A binder for this site on the DinB-like domain-containing protein of an unclassified Acidobacteriota bacterium faces a mixed surface. Aromatic and aliphatic side chains lie among charged ones, most of them acidic, across helices and loops. Covering nonpolar groups is generally favorable, but burying a charge without a partner is costly. The binder here is a 114-residue nanobody, numbered sequentially along its chain rather than by an antibody scheme. All structures and binding effects described here are computed; none has been measured.

Target sequence: MKRKPTTRRKAVPKKDPHRALRQQLAKLLDWQDAHLDFDAVVRDWPAALRGAQSPGAPHTPWQLLEHMRICQWDILDFSRNSAYRELEFSAYWPPTEAPPSEKAWEESLRAFRRDLEAMKKLVANPKTDVFARIPWGSGQTVLREALLAADHNAYHLGQVLLVRRLQGAWPRA

Starting nanobody: QVQLQESGGGLVQAGGSLRLSCAASGSLSWPSFMGWYRQAPGKQREFVAISGPRGPKYAGSVKGRFTISRDNAKNTVYLQMNSLEPEDTAVYYCNVKDELDEYWGQGTQVTVSA

A model of the two together, with the target as the first chain:
Amino acid sequence: MKRKPTTRRKAVPKKDPHRALRQQLAKLLDWQDAHLDFDAVVRDWPAALRGAQSPGAPHTPWQLLEHMRICQWDILDFSRNSAYRELEFSAYWPPTEAPPSEKAWEESLRAFRRDLEAMKKLVANPKTDVFARIPWGSGQTVLREALLAADHNAYHLGQVLLVRRLQGAWPRA
Amino acid sequence: QVQLQESGGGLVQAGGSLRLSCAASGSLSWPSFMGWYRQAPGKQREFVAISGPRGPKYAGSVKGRFTISRDNAKNTVYLQMNSLEPEDTAVYYCNVKDELDEYWGQGTQVTVSA
């Protein structure tokens, strides 16, 4: 007596209606279609020029790059840390015009890259509700914070690139 | 260049209310902080309230009585001051900080009579 095979419906995976948005947010954070990325702009910056003032620019390369790192870290921390504490204004900027050491320069760049990857992973994770308000905020969403990080990074990276070119420190082909 | 225009000060009886406004005439970059400090005669300038990138913070002496709010479309910050006390008498200075610079208003007098 042959037993009929039991057909079992496979569970239909839940659709992620925001997959395309998550992918675009992650891509926007290190976007290469519109401008150079962070690493392309900062690679092999001559040490003597990292703290040099440029005419008409209110900030040195170190000040801009460390400001970018601090702001990105703050955005990431705010987005995922329930113990988040807001920085005082002065803490968004380094205290000196130049990096205090080669180690400080390299650690700043490394931390920026690390936090950028963490932000990309946060927005790409399907468990992240990018539209939900961050509970310890005042109405901000993870979506808003990701857009802010991308916008702020691109704005300052353009300044950094221009300052580097004006210094004559842009690598030749 | 950002310029600040303050308004809303004046004379009020104890227990009364005033609303201060401070409008910034230029664009502010992120992060930006908009708020108020005050200075009574013979005293140091002291923090009152600030609307930072993540929301409002208040000095302990005004918490519960003062409310800071911000209209980003108008680049304007407001301080609603309720239950005013004679000790609130001071010149109130608008303070705005963005990622490039810090700006101060010229000050507006608030006088609270007994």
């Amino acid at each position: 007596m042959k037993r009929k095979p039991t057909t079992r419906r496979k569970a239909v995976p839940k659709k992620d209606p925001h997959r395309a948005l998550r992918q675009q947010l992650a891509k926007l954070l290190d976007w290469q279609d519109a401008h150079l990325d962070f690493d392309a702009v900062v690679r092999d910056w001559p040490a003597a020029l990292r703290g040099a003032q440029s005419p008409g620019a209110p900030h040195t390369p170190w000040q801009l790059l460390e400001h970018m790192r601090i702001c990105q870290w703050d955005i990431l921390d705010f987005s995922r840390n329930s113990a988040y504490r807001e920085l005082e204004f002065s803490a968004y900027w380094p205290p000196t015009e130049a990096p205090p050491s080669e180690k400080a320069w390299e650690e700043s760049l490394r931390a920026f890259r690390r936090d950028l990857e963490a932000m990309k992973k946060l927005v790409a994770n399907p468990k992240t509700d990018v539209f939900a308000r961050i509970p310890w905020g005042s109405g901000q969403t993870v979506l808003r914070e990701a857009l802010l990080a991308a916008d702020h990074n691109a704005y300052h990276l353009g300044q950094v690139l221009l300052v580097r070119r004006l210094q004559g420190a842009w690598p030749r082909a | 260049q950002v310029q600040l225009q303050e308004s809303g000060g004046g004379l009020v009886q104890a227990g009364g209310s005033l609303r201060l406004s401070c409008a910034a005439s230029g664009s502010l970059s992120w992060p930006s902080f908009m708020g108020w400090y005050r200075q009574a005669p013979g005293k140091q300038r002291e923090f009152v309230a600030i609307s930072g990138p993540r929301g409002p913070k208040y000095a302990g002496s005004v918490k519960g009585r003062f409310t800071i709010s911000r209209d980003n479309a108008k680049n304007t910050v407001y301080l609603q001051m309720n239950s005013l006390e004679p000790e609130d008498t001071a010149v109130y200075y608008c303070n705005v900080k963005d990622e490039l610079d810090e700006y101060w208003g010229q000050g507006t007098q608030v006088t609270v009579s007994a």

In the starting model, Trp30, Pro31 and Phe33 of the nanobody's CDR1 rest on nonpolar and aromatic target residues. Arg54 and Lys57 of CDR2 pair with the target's acids, while Lys97 and Glu99 of CDR3 lie against the target's Phe89 and Trp93, respectively. Each variant mutates the current lead, initially this design, and is compared with it.

Leu100→Ile/Asp101→Glu, in CDR3, leaves predicted binding about the same. Leu100 only grazes the target's Pro58, and Asp101 has no stable contact. Neither replacement settles against the target, so these conservative mutations seem to have little to act on. The starting design remains the lead.

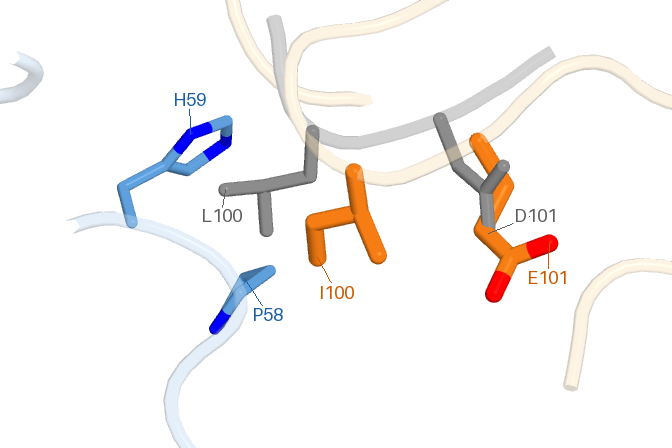
Leu100→Ile/Asp101→Glu near the target's Pro58 and His59, with old side chains in gray, new ones in orange and target residues in blue. In every panel, a dashed line is a polar contact in that particular model; the text goes by what most predictions agree on, which may be fewer bonds.

With Arg54→Asn in CDR2, predicted affinity falls. Arginine forms salt bridges with the target's Asp74 and Glu145, lies against Phe78, Tyr84 and Glu86, and makes backbone hydrogen bonds with Glu86 and Ser138, although the target's like-charged Arg144 is close by. The variant cannot be placed reliably on the target. Asparagine is polar, but probably lacks the reach and charge to engage the two acids.

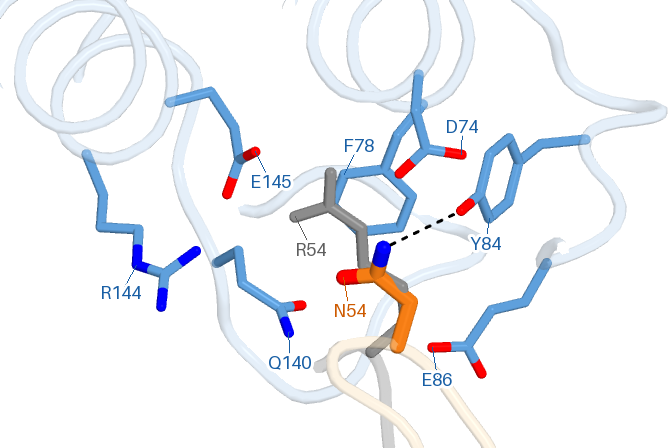
Arg54→Asn with target residues including Asp74, Phe78, Tyr84 and Glu145.

Arg54→Ser is predicted to bind far worse, and its binding mode is also uncertain. A small hydroxyl side chain would give up both salt bridges and likely leave a gap beside the target's Phe78 and Tyr84.

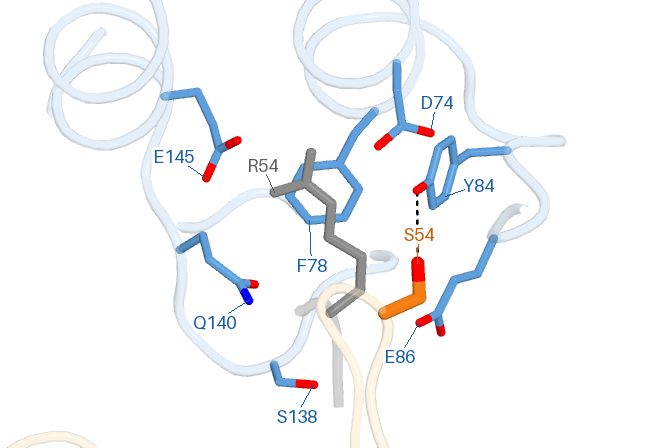
Arg54→Ser with the target's Asp74, Phe78, Tyr84, Glu145 and neighbors.

Predicted binding is much weaker for Arg54→Val, with no dependable model of the complex. Nonpolar character might suit the target's aromatic rings, but valine is short and offers the carboxylates of Asp74 and Glu145 no partner.

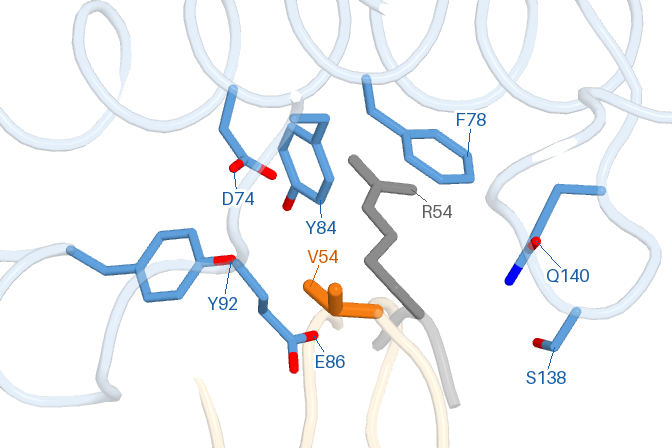
Arg54→Val overlaid on the lead's pose, with target residues including Asp74, Phe78 and Tyr84.

Gly52→Glu, also in CDR2, is far inferior by the score. Gly52 sits just at the edge of contact with the target's Glu86, and the variant finds no well-defined position. The added carboxylate may repel that glutamate, or the loop may have no room for a side chain here.

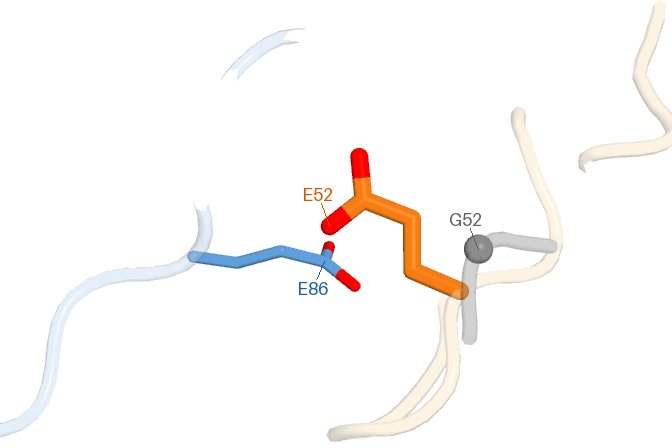
Gly52→Glu overlaid on the lead's pose, beside the target's Glu86.

In CDR1, Pro31→Ile lowers predicted affinity. Proline fits between the target's Cys71 and Tyr92, whereas the isoleucine variant has no trustworthy placement. Both residues are nonpolar, which suggests that proline's compact shape or its restraint on the backbone matters.

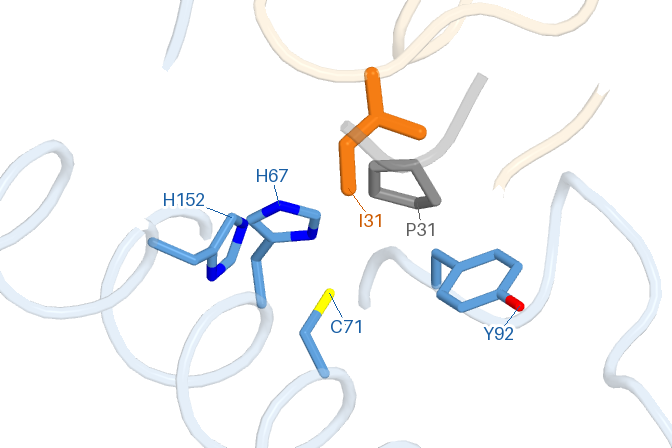
Pro31→Ile with the target's His67, Cys71, Tyr92 and His152.

Arg54→Lys is predicted to bind much worse than the lead and yields no reliable complex. Positive charge alone is apparently insufficient. Arginine's flat guanidinium group can donate hydrogen bonds in several directions and lie against aromatic rings, so it may serve the target's Asp74, Glu145, Phe78 and Tyr84 together in a way that lysine, asparagine, serine and valine cannot.

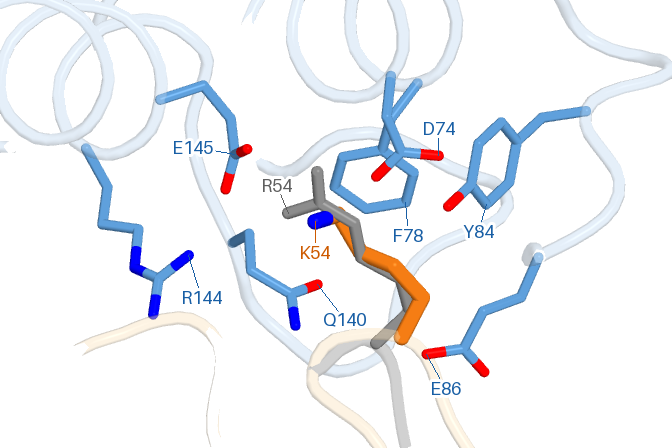
Arg54→Lys with target residues including Asp74, Phe78, Arg144 and Glu145.

For Gly52→Asp, predicted affinity falls sharply and the binding geometry is unresolved. Shortening the acid does not help near the target's Glu86. Since both residues tried here add charge as well as bulk, repulsion cannot be separated from crowding or a need for glycine's flexibility.

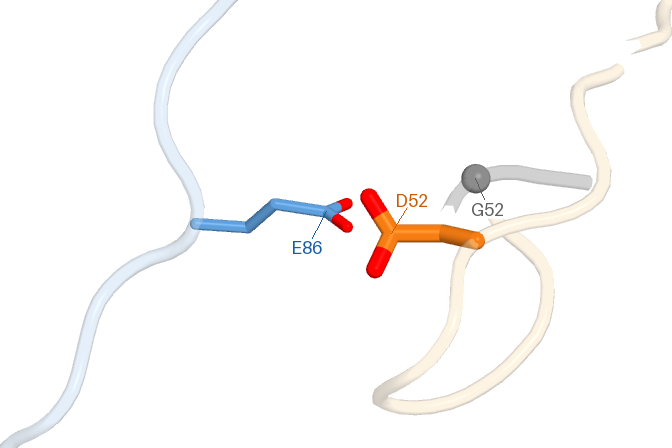
Gly52→Asp overlaid on the lead's pose, next to the target's Glu86.

Phe33→Trp in CDR1 is about level by the score. Either ring rests on the target's Phe89 and Tyr92, though the binder's Arg54 loses its backbone hydrogen bond with the target's Glu86. This aromatic patch appears to accept a larger ring without rewarding it, and phenylalanine stays.

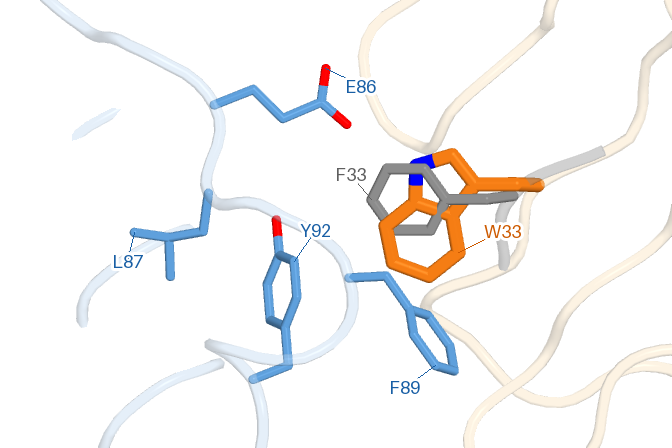
Phe33→Trp with the target's Glu86, Leu87, Phe89 and Tyr92.

Pro31→Tyr makes predicted binding far weaker, and the model no longer places the nanobody with confidence. The space between the target's Cys71 and Tyr92 may be too tight for a phenol ring. As with isoleucine, losing proline's backbone restraint could also contribute.

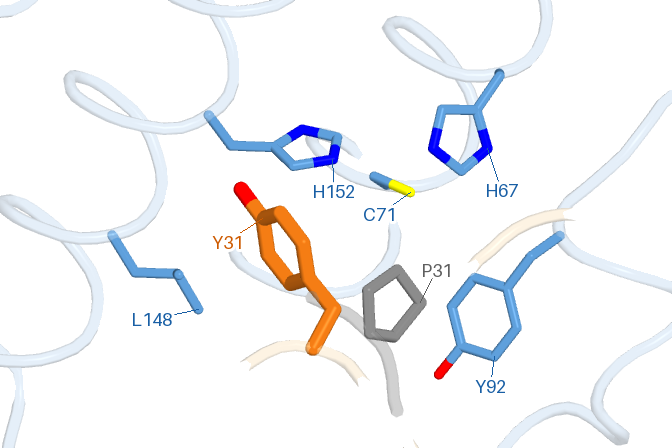
Pro31→Tyr overlaid on the lead's pose, with target residues including Cys71 and Tyr92.

Gly55→Ser in CDR2 is predicted to bind better. Glycine merely brushes the target's Glu86 and Ser138, whereas serine forms a hydrogen bond with Glu86. The binder's Arg54 stops packing against that glutamate, but a small neutral donor beside an acid plausibly outweighs the loss. This variant becomes the current lead.

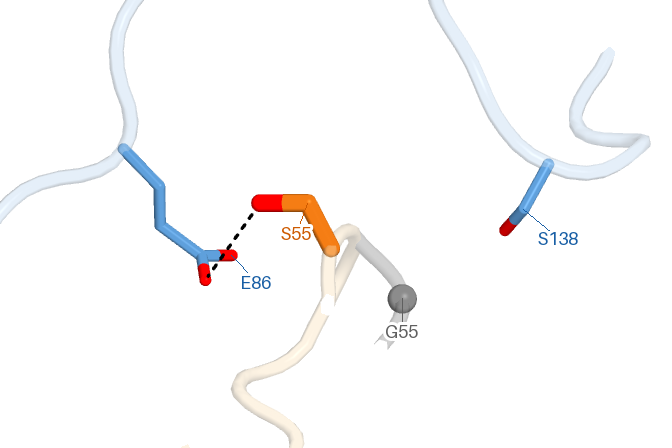
Gly55→Ser with the target's Glu86 and Ser138.

With Pro53→Met/Leu100→Asn, in CDR2 and CDR3, predicted affinity rises. Pro53 has only marginal contact with the target's Glu86, Tyr92 and Gln140, while Met53 makes a backbone hydrogen bond with Glu86, perhaps using the amide hydrogen that proline lacks. The binder's Ser55 trades its earlier bond to Glu86 for a backbone one, and its Phe33 now leans on that residue too. Position 100 has no lasting target contact before or after. The visible changes center on Glu86, but neither mutation is tested alone, so the gain belongs to the pair. Both are carried forward.

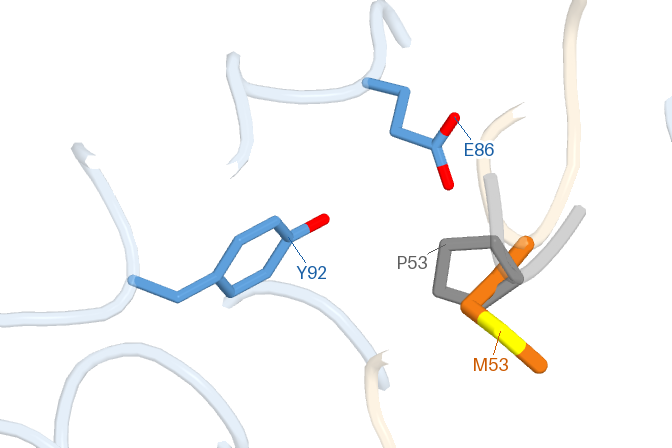
Pro53→Met with the target's Glu86 and Tyr92.

Asp98→Leu in CDR3 leaves predicted affinity essentially unchanged. Both side chains only skim the target's Phe89, so the added nonpolar surface probably goes unused. The lead keeps aspartate.

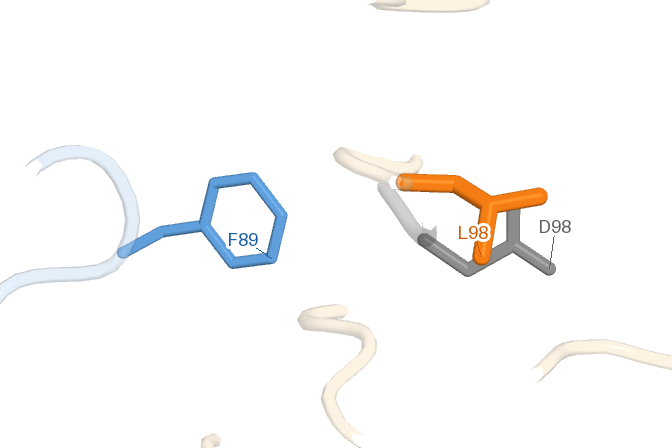
Asp98→Leu near the target's Phe89.

Glu99→Gln, next along CDR3, is superior by the score. In the current lead Glu99 lies against the target's Trp93; glutamine keeps that contact and adds His59. The binder's Asn100 now hydrogen bonds to the target's His59 and the backbone of Pro58, and its Pro31 regains contact with the target's Cys71. A neutral amide is likely cheaper to bury against these rings than a carboxylate, which may let the loop settle closer. The mutation joins the lead.

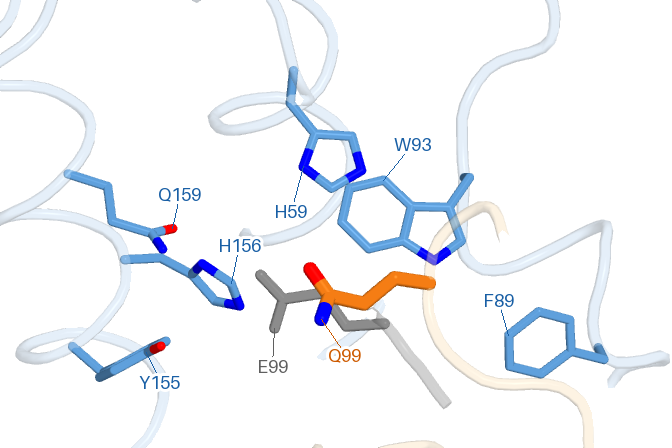
Glu99→Gln with target residues including His59, Trp93 and His156.

Predicted binding is far weaker with Lys57→Ile in CDR2. Lys57, paired with the target's Glu86 in the starting model, forms a salt bridge with Glu88 in the current lead. The variant has no reliable bound arrangement, plausibly because a nonpolar side chain leaves this acidic loop without a countercharge.

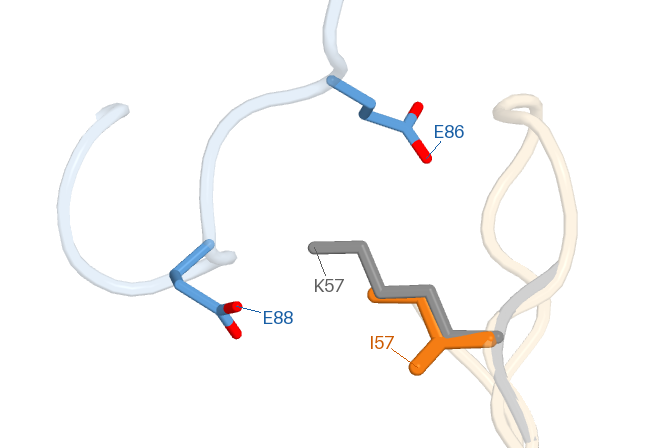
Lys57→Ile overlaid on the lead's pose, with the target's Glu86 and Glu88.

Trp30→Phe in CDR1 is predicted to bind worse. Like tryptophan, phenylalanine contacts the target's Cys71, Ile75, Leu148 and His152 and keeps the backbone hydrogen bond with His152. The losses lie elsewhere: the binder's Pro31 leaves the target's Cys71, its Gln99 leaves His59, and its Asn100 loses the bond to Pro58. The larger indole may fill the helical patch better and so position the rest of the nanobody. Tryptophan is retained.

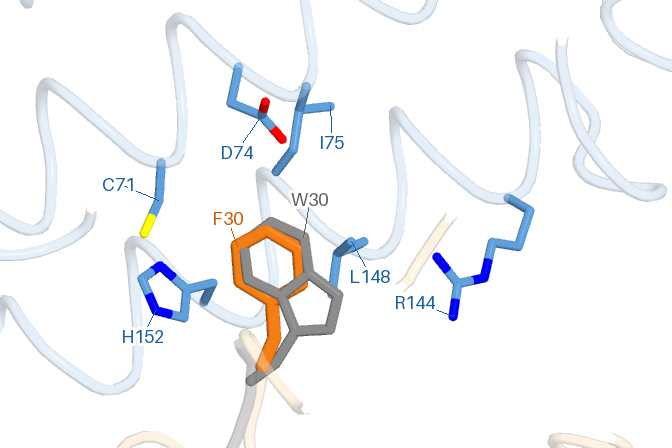
Trp30→Phe with target residues including Cys71, Ile75, Leu148 and His152.

The best design overall carries Pro53→Met/Gly55→Ser/Glu99→Gln/Leu100→Asn. It is predicted to bind far better than the starting nanobody, and its interface is modelled with confidence.

Final nanobody: QVQLQESGGGLVQAGGSLRLSCAASGSLSWPSFMGWYRQAPGKQREFVAISGMRSPKYAGSVKGRFTISRDNAKNTVYLQMNSLEPEDTAVYYCNVKDQNDEYWGQGTQVTVSA

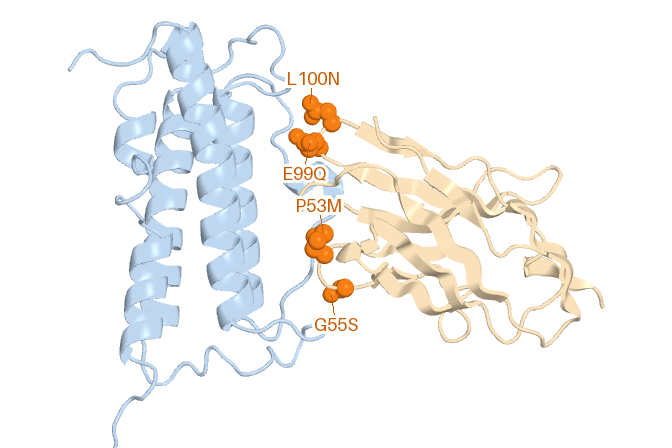
The whole final complex, with the target in pale blue, the binder in pale orange and side chains that differ from the start as orange spheres.

The predictions favor a binder built around Arg54, which meets the target's Asp74 and Glu145 while lying against Phe78 and Tyr84, with Lys57 providing a positive charge for the target's Glu88. In CDR1 they favor the large Trp30 on the helical nonpolar patch, the compact Pro31 between the target's Cys71 and Tyr92, and either phenylalanine or tryptophan at position 33 against the target's Phe89 and Tyr92. The target's Glu86 appears best served by neutral hydrogen-bonding partners at binder positions 53 and 55, and its His59 and Trp93 region by neutral amides at 99 and 100, although Met53 and Asn100 are only tested together. The mutations tried at binder positions 98 and 101 offer no evident gain. The predictions argue against acids in place of Gly52, bulkier residues at 31, a smaller ring at 30, a nonpolar residue at 57, and every substitute tried for Arg54, even lysine.